# Varying a nanobody against yeast prephenate dehydrogenase

Target, Saccharomyces cerevisiae prephenate dehydrogenase (TYR1): KVIGIIGLGDMGLLYANKFTDAGWGVICCDREEYYDELKEKYASAKFELVKNGHLVSRQSDYIIYSVEASNISKIVATYGPSSKVGTIVGGQTSCKLPEIEAFEKYLPKDCDIITVHSLHGPKVNTEGQPLVIINHRSQYPESFEFVNSVMACLKSKQVYLTYEEHDKITADTQAVTHAAFLSMGSAWAKIKIYPWTLGVNKWYGGLENVKVNISLRIYSNKWHVYAGLAITNPSAHQQILQYATSATELFSLMIDNKEQELTDRLLKAKQFVFGKHTGLLLLD

Starting nanobody: EVQLLESGGGEVQPGGSLRLSCAASGFTFSSHEIHWYRQAPGKQREWVSTITEGGDTNYASSVKGRFTISRDNAKNTLYLQMSSLRAEDTAVYYCAKDVGYAYRMYSEDDWGQGTLVTVKP

Predicted starting complex, target first:
């Protein structure tokens, strides 16, 4: 049995190394233009590096697309048709709907579709971390057992969801947070107010420091991650719209001097937030 | 906006030396791998060298021992010291980050103008 990995970014490399360390045969590629660099960089690796995804697809029994979410449709369109009869195919993207649509559209119909999402960064120890496994299409009962046996080497806590459940949970936990901070930064840019120009060293502390750090992190290193979480996830659209609607509603109450209605709205939200957590206090 | 601006190209005789620079802005330079690529007339773009965020270096076999990549994180600047230059090193040289399928696909429009190195026979 041969595992193929298309895409050798940090997560693809993590999987390749974990699988080879567990004794699996692994064949990998990335963009053809990147091949010479990867060949030099990974000359001592236990996995086999090949020039393109056709070579991976024609030799693999299980293919993992470890690619940026906006690339998934094009890459699957290119390499999916080269898959062997009965190959198991999945991805690693943070938004599953586009991935599933690409697999259903471009893969041979006899391929099984079982996809995953590690809910941690590539530099974190995988043991105990959540690993979402989505058994979307299993024509062969042994396919799900095989994927579970491959993923066992990660020693992650396996969580089984549908792609719809995954995308909703991801939208709830990640996309809205990014949208809130991106909107705040856009507002600052529109009104030409840089929030820490007023002597940051003298006023910088507490909650303001947290806000600035989150904002800088989201704007500096998460752009393509946000694109995958928000632009390509329809569940995120509903929740971002609700965030924007709620912000507008609160503002309208403020402008119209509806103090009692504003207070009632905020108390209801507070009861929801704290009531669901049974009174636990987070000191950090 | 992410910008990577190459400079330092020029004409040299075989065996000569040049130092290329790449000025980076719009991202956290110190936390990224940065690469040098080159494209000779009529040929496809090829990888030359990479330096990781931790400072580890890798080189294409055609330039090993002759080229040295380095970075100055305080100045957000990448360098390529080229020595023992040969006619086949004639190319437009580009710097790049975020190469591979894990990043948004790199198109011809994403490459800058580069800096031309000409080794005259």
């Amino acid at each position: 049995k041969v595992i193929g990995i298309i895409g050798l970014g940090d997560m693809g490399l993590l999987y390749a190394n974990k699988f080879t360390d567990a004794g699996w045969g692994v064949i990998c590629c990335d963009r053809e233009e990147y091949y010479d660099e990867l060949k030099e960089k990974y000359a001592s690796a236990k996995f086999e590096l090949v020039k393109n995804g056709h070579l991976v697809s024609r030799q693999s029994d299980y293919i993992i697309y470890s690619v940026e979410a906006s690339n998934i449709s094009k890459i699957v369109a290119t390499y999916g048709p080269s898959s062997k009869v009965g190959t198991i195919v999945g991805g690693q993207t943070s938004c599953k709907l586009p991935e599933i649509e690409a697999f259903e559209k471009y893969l041979p119909k006899d391929c099984d579709i079982i996809t995953v999402h590690s809910l941690h960064g590539p530099k974190v120890n995988t043991e105990g971390q959540p690993l979402v496994i989505i058994n979307h299409r299993s024509q062969y009962p042994e396919s799900f057992e095989f994927v579970n046996s491959v993923m066992a080497c990660l020693k992650s806590k396996q969580v089984y969801l549908t792609y719809e459940e995954h995308d909703k949970i991801t939208a709830d936990t990640q996309a809205v947070t990014h949208a809130a901070f991106l909107s705040m930064g856009s507002a600052w840019a529109k009104i030409k107010i840089y929030p820490w120009t007023l002597g940051v060293n003298k006023w910088y502390g507490g909650l303001e420091n947290v806000k600035v750090n989150i904002s800088l992190r989201i704007y500096s290193n998460k752009w393509h991650v946000y694109a995958g979480l928000a632009i390509t996830n329809p569940s995120a659209h509903q929740q971002i719209l609700q965030y924007a609607t709620s912000a507008t509603e609160l503002f309208s109450l403020m402008i119209d001097n509806k103090e009692q209605e504003l207070t009632d709205r905020l108390l209801k939200a507070k009861q929801f937030v704290f009531g669901k957590h049974t009174g636990l206090l987070l000191l950090d | 906006e992410v910008q990577l601006l190459e400079s330092g190209g020029g004409e040299v005789q075989p065996g000569g030396s040049l130092r290329l620079s790449c000025a980076a802005s719009g991202f956290t330079f110190s936390s990224h791998e940065i690469h040098w690529y080159r494209q000779a007339p009529g040929k496809q773009r090829e990888w030359v060298s990479t330096i990781t965020e931790g400072g580890d270096t890798n080189y294409a076999s055609s330039v090993k021992g002759r080229f040295t990549i380095s970075r100055d994180n305080a100045k957000n600047t990448l360098y390529l010291q080229m020595s023992s230059l040969r006619a086949e090193d004639t190319a437009v040289y580009y710097c790049a980050k975020d190469v591979g399928y894990a990043y948004r696909m790199y198109s011809e429009d994403d490459w800058g103008q580069g800096t031309l190195v000409t080794v005259k026979p």

The target site includes a helix bearing Tyr34, Glu37, Glu40 and Lys41, loops around Gly7, Asp30 and Lys123, and the regions around Asn71 and Lys222. Initially, binder Glu33, Glu53 and Lys64 form salt bridges with target Lys41, Lys123 and Glu40, respectively.

All structures and binding outcomes here are computed, not measured. Each trial mutates the baseline, the best binder so far. Numbering is sequential, not an antibody scheme.

## Trial 1: tyrosine 103 to tryptophan

Problem: Might this CDR3 variant be expected to bind more poorly?

Solution: No; it is predicted to bind better and becomes the baseline. The backbone hydrogen bond to target Asn71 persists, while tryptophan adds packing against target Ile6, Asp30, Arg31, Val67, Asn71, Ile75 and Tyr79. Its larger ring system probably fills this partly hydrophobic pocket better.

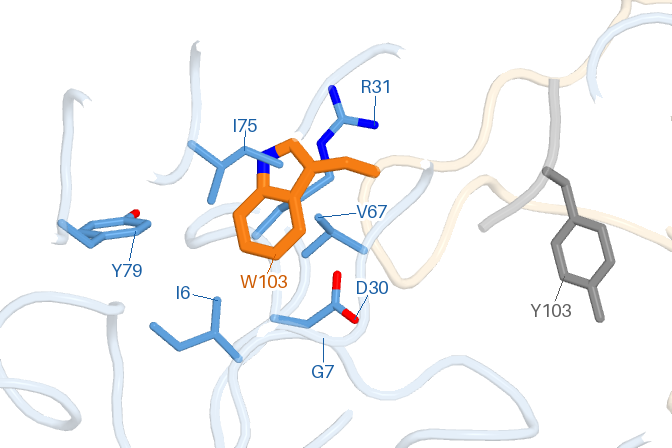
Tyrosine 103 to tryptophan (old side chain gray, new orange), with target residues in blue, including Ile6, Val67, Ile75 and Tyr79. In every panel, a dashed line is a polar contact in that particular model; the discussion ignores those that don't recur across predictions.

## Trial 2: asparagine 58 to aspartate, methionine 105 to threonine

Problem: Gain, loss or no change from these mutations?

Solution: A large predicted loss. In the baseline, CDR2's Asn58 rests against target Lys41, and CDR3's Met105 grazes target Lys222 and His224. The variant cannot be placed reliably, so contacts offer no explanation.

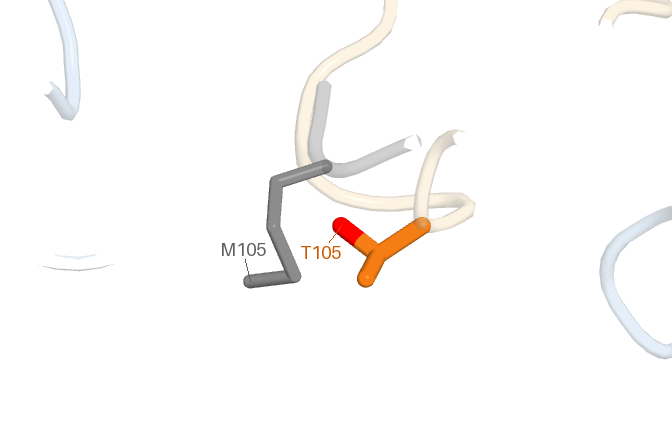
Methionine 105 to threonine, with no target residue near enough to draw.

## Trial 3: aspartate 98 to glutamate, alanine 102 to tyrosine, methionine 105 to threonine

Problem: Claim: this CDR3 variant binds better than the baseline. Agree or disagree?

Solution: Disagree; predicted binding is far worse. Binder Asp98 and Met105 only skim the target, but Ala102 sits against target Gly7, its backbone hydrogen bonding to target Asp30 and Glu68. Tyrosine may crowd that spot, though three mutations and an uncertain pose leave the cause open.

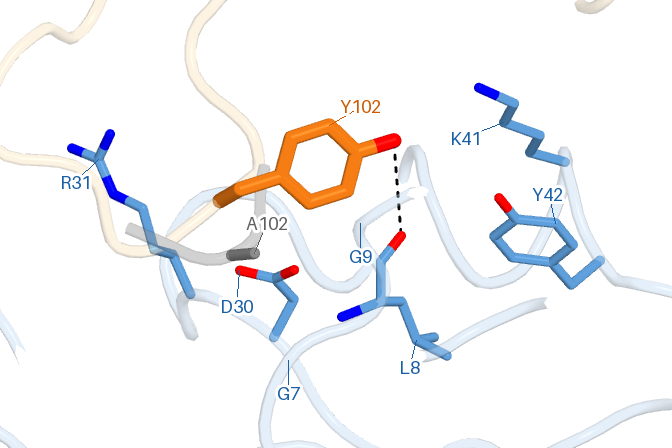
Alanine 102 to tyrosine, near target Gly7, Leu8, Asp30 and Arg31.

## Trial 4: glutamate 53 to glutamine, tyrosine 101 to asparagine

Problem: Keep or toss this pair?

Solution: Toss; computed binding worsens sharply. Beforehand, CDR2's Glu53 pairs with target Lys123, while CDR3's Tyr101 lies against target Tyr34, Glu37 and Leu38, hydrogen bonding to that glutamate. Losing either the charge or the ring could matter, but no dependable pose emerges.

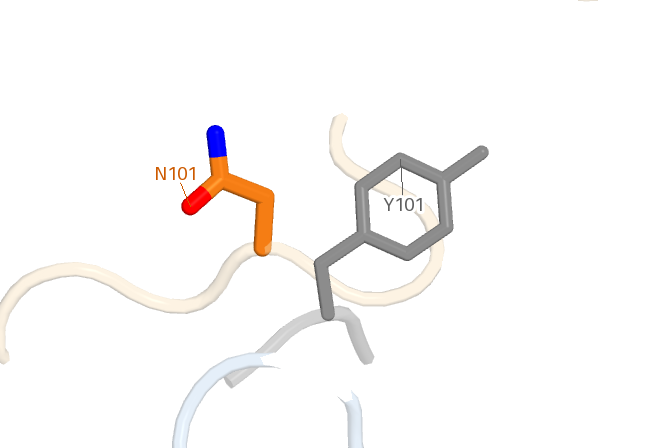
Tyrosine 101 to asparagine, with no target residue within drawing range.

## Trial 5: histidine 32 to tyrosine, alanine 102 to glycine, methionine 105 to lysine

Problem: Should we expect poorer binding from these CDR1 and CDR3 mutations?

Solution: No; better binding is expected, and all three carry forward. Binder Tyr32 meets target Lys222, where histidine had no stable partner. Binder Gly102 keeps the backbone bond to target Asp30 but loses target Gly7 and Glu68, and binder Lys105 makes no lasting contact. The new ring contact may help, but no mutation is tested alone.

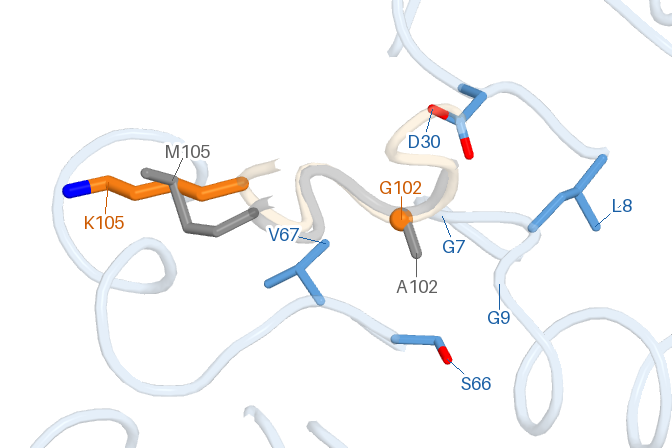
Alanine 102 to glycine and methionine 105 to lysine, with target Gly7, Asp30, Ser66 and Val67.

## Trial 6: glycine 100 to tyrosine

Problem: Gain, loss or no change from this CDR3 mutation?

Solution: Essentially no predicted change, so glycine stays. Tyrosine retains the backbone hydrogen bond to target Arg31 and adds packing with target Tyr34. Losses elsewhere, including binder Glu33's salt bridge to target Lys41, may offset this.

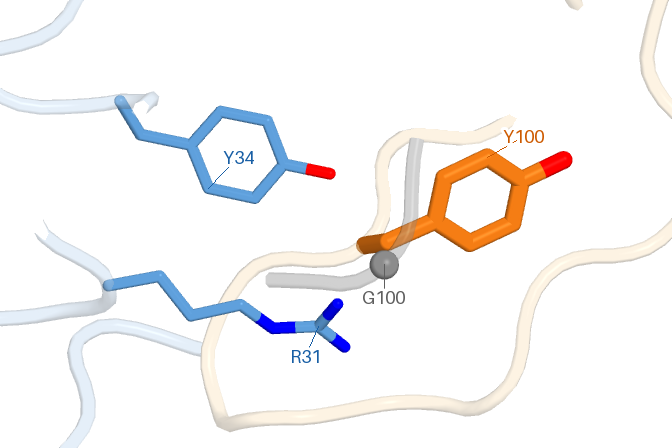
Glycine 100 to tyrosine, beside target Arg31 and Tyr34.

## Trial 7: tyrosine 32 to histidine, glycine 100 to serine, lysine 105 to methionine

Problem: Claim: this variant outbinds the baseline. Agree or disagree?

Solution: Disagree; modelled binding is far weaker. The binder gives up the ring touching target Lys222 and alters the glycine bonded to target Arg31; its Lys105 has no firm contact to lose. Without a trustworthy pose, the cause stays unresolved.

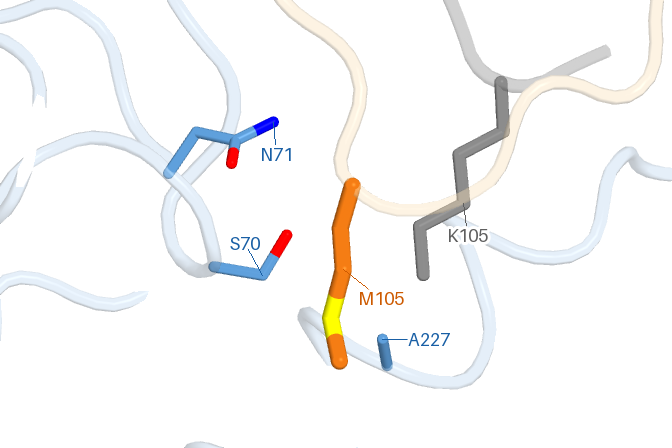
Lysine 105 to methionine, with target Ser70, Asn71 and Ala227.

## Trial 8: tyrosine 32 to histidine, valine 99 to asparagine, lysine 105 to methionine

Problem: Keep or toss, as far as binding goes?

Solution: Toss; predicted binding falls steeply, again without a reliable pose. In the baseline, CDR3's Val99 hydrogen bonds through its backbone to target Tyr34. The two reversions shared with trial 7 are plausible culprits, but neither is isolated.

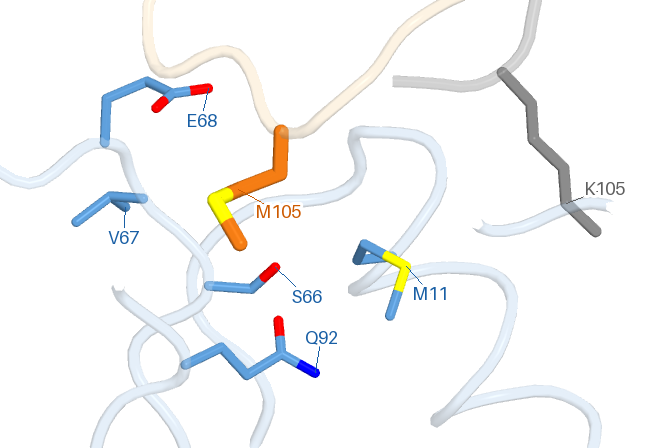
Lysine 105 to methionine, with target Met11, Ser66, Val67, Glu68 and Gln92.

## Trial 9: aspartate 110 to tyrosine

Problem: Might this CDR3 mutation weaken binding?

Solution: No; predicted binding improves, making this the baseline. Aspartate has no steady partner, whereas tyrosine leans on target His224, plausibly a favorable meeting of rings. Binder Glu1 also gains a backbone hydrogen bond to target Ser220 and a salt bridge to target Lys222. Binder Tyr32 leaves that lysine and now rests on target Lys123.

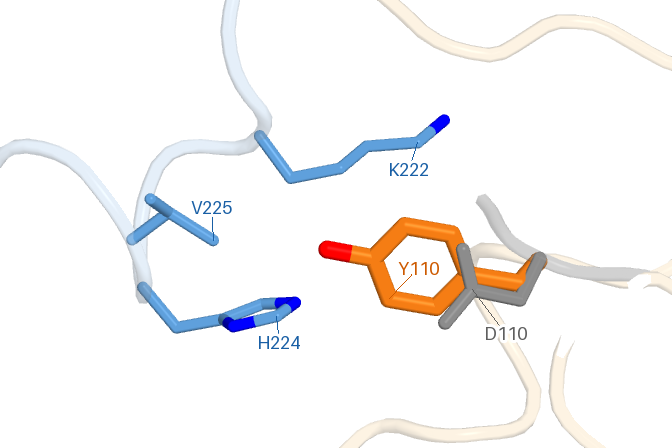
Aspartate 110 to tyrosine, with target Lys222, His224 and Val225.

## Trial 10: glutamate 53 to glycine

Problem: Gain, loss or no change from this CDR2 mutation?

Solution: A large computed loss. Glutamate only brushes target Lys123, and glycine holds no contact, which hardly explains the drop. Binder Glu1 loses target Ser220 and Lys222, suggesting a wider shift.

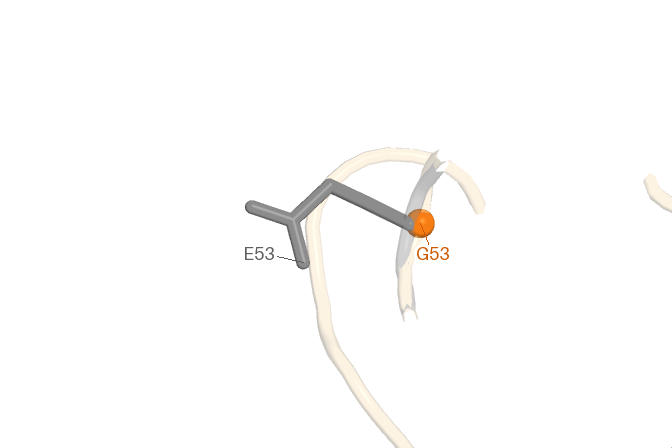
Glutamate 53 to glycine, with no target residue close enough to show.

## Trial 11: tyrosine 32 to serine

Problem: Claim: this CDR1 mutation improves binding. Agree or disagree?

Solution: Disagree; it is predicted to bind far worse. Serine loses the packing against target Lys123, probably because it is too small to cover lysine's hydrocarbon stem. Binder Glu1's contacts also disappear.

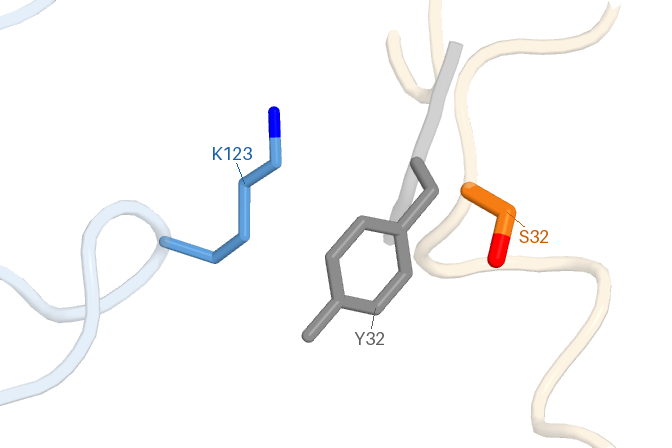
Tyrosine 32 to serine, beside target Lys123.

## Trial 12: tryptophan 103 to phenylalanine

Problem: Keep or toss this CDR3 mutation?

Solution: Toss; expected binding is much poorer. Phenylalanine retains most pocket contacts but loses packing with target Asn71, and binder Glu1 disengages. Like the original tyrosine, it may fill the pocket less fully than tryptophan.

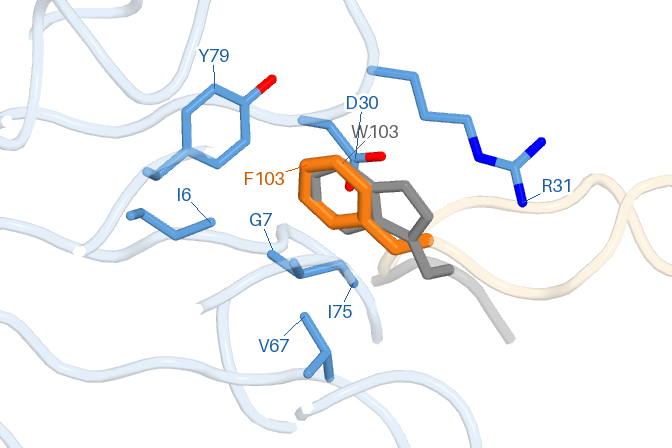
Tryptophan 103 to phenylalanine, among target Ile6, Arg31, Val67, Ile75 and Tyr79.

## Trial 13: tyrosine 32 to aspartate

Problem: Would you expect this CDR1 variant to bind more poorly?

Solution: Yes, poorer binding is expected. Packing with target Lys123 vanishes, as do binder Glu1's contacts, and aspartate forms no salt bridge. New hydrogen bonds elsewhere, including binder Glu108 to target His224, may explain why it costs less than serine.

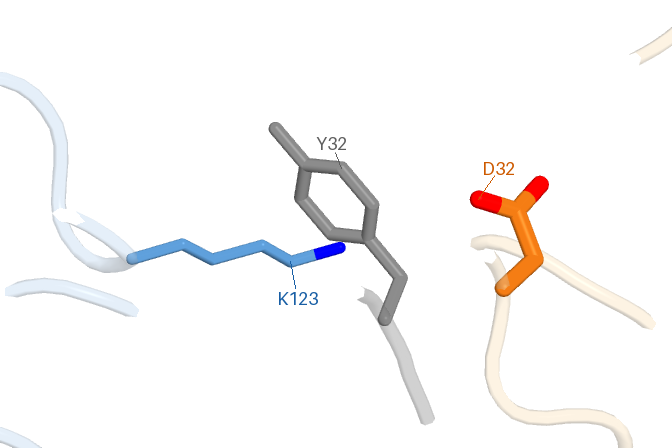
Tyrosine 32 to aspartate, beside target Lys123.

## Trial 14: glutamate 53 to aspartate

Problem: Gain, loss or no change from this shorter CDR2 side chain?

Solution: A large predicted loss, although aspartate turns a glancing contact with target Lys123 into a salt bridge. Binder Glu1 detaches, as in trial 10, so both replacements may alter how the nanobody sits.

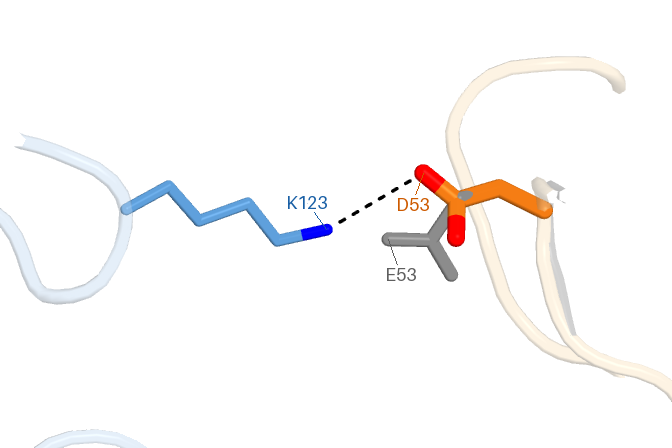
Glutamate 53 to aspartate, beside target Lys123.

## What the target wants from a binder

The trial 9 design is best overall, with far better predicted binding than the start and a moderately confident interface. It carries Tyr32, Gly102, Trp103, Lys105 and Tyr110.

Final nanobody: EVQLLESGGGEVQPGGSLRLSCAASGFTFSSYEIHWYRQAPGKQREWVSTITEGGDTNYASSVKGRFTISRDNAKNTLYLQMSSLRAEDTAVYYCAKDVGYGWRKYSEDYWGQGTLVTVKP

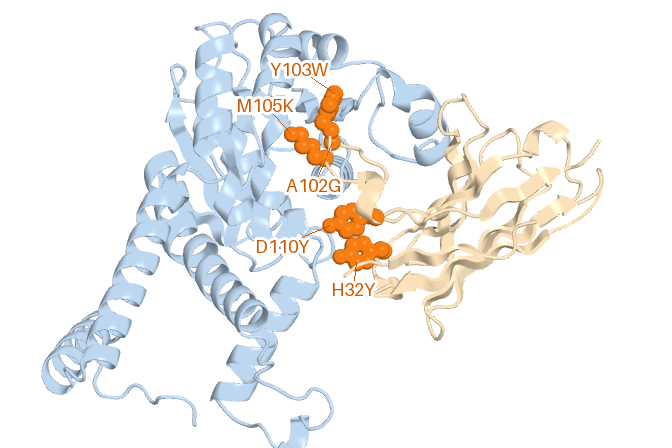
The final complex, target pale blue and binder pale orange, with mutated side chains as orange spheres.

The predictions favor aromatic binder side chains at three positions: tryptophan at 103 in the pocket around target Ile6, Val67 and Ile75, tyrosine at 110 against target His224, and tyrosine at 32 against target Lys123. They also favor keeping binder Glu53, despite its faint contact. Binder Tyr101 and framework Tyr37, Arg45 and Trp47 cover the target helix around Glu37, though none is tested alone.

The predictions disfavor smaller rings at binder position 103, small polar residues at 32, shorter residues at 53 and, tentatively, bulk at 102. An added salt bridge need not improve modelled binding when contacts elsewhere are lost.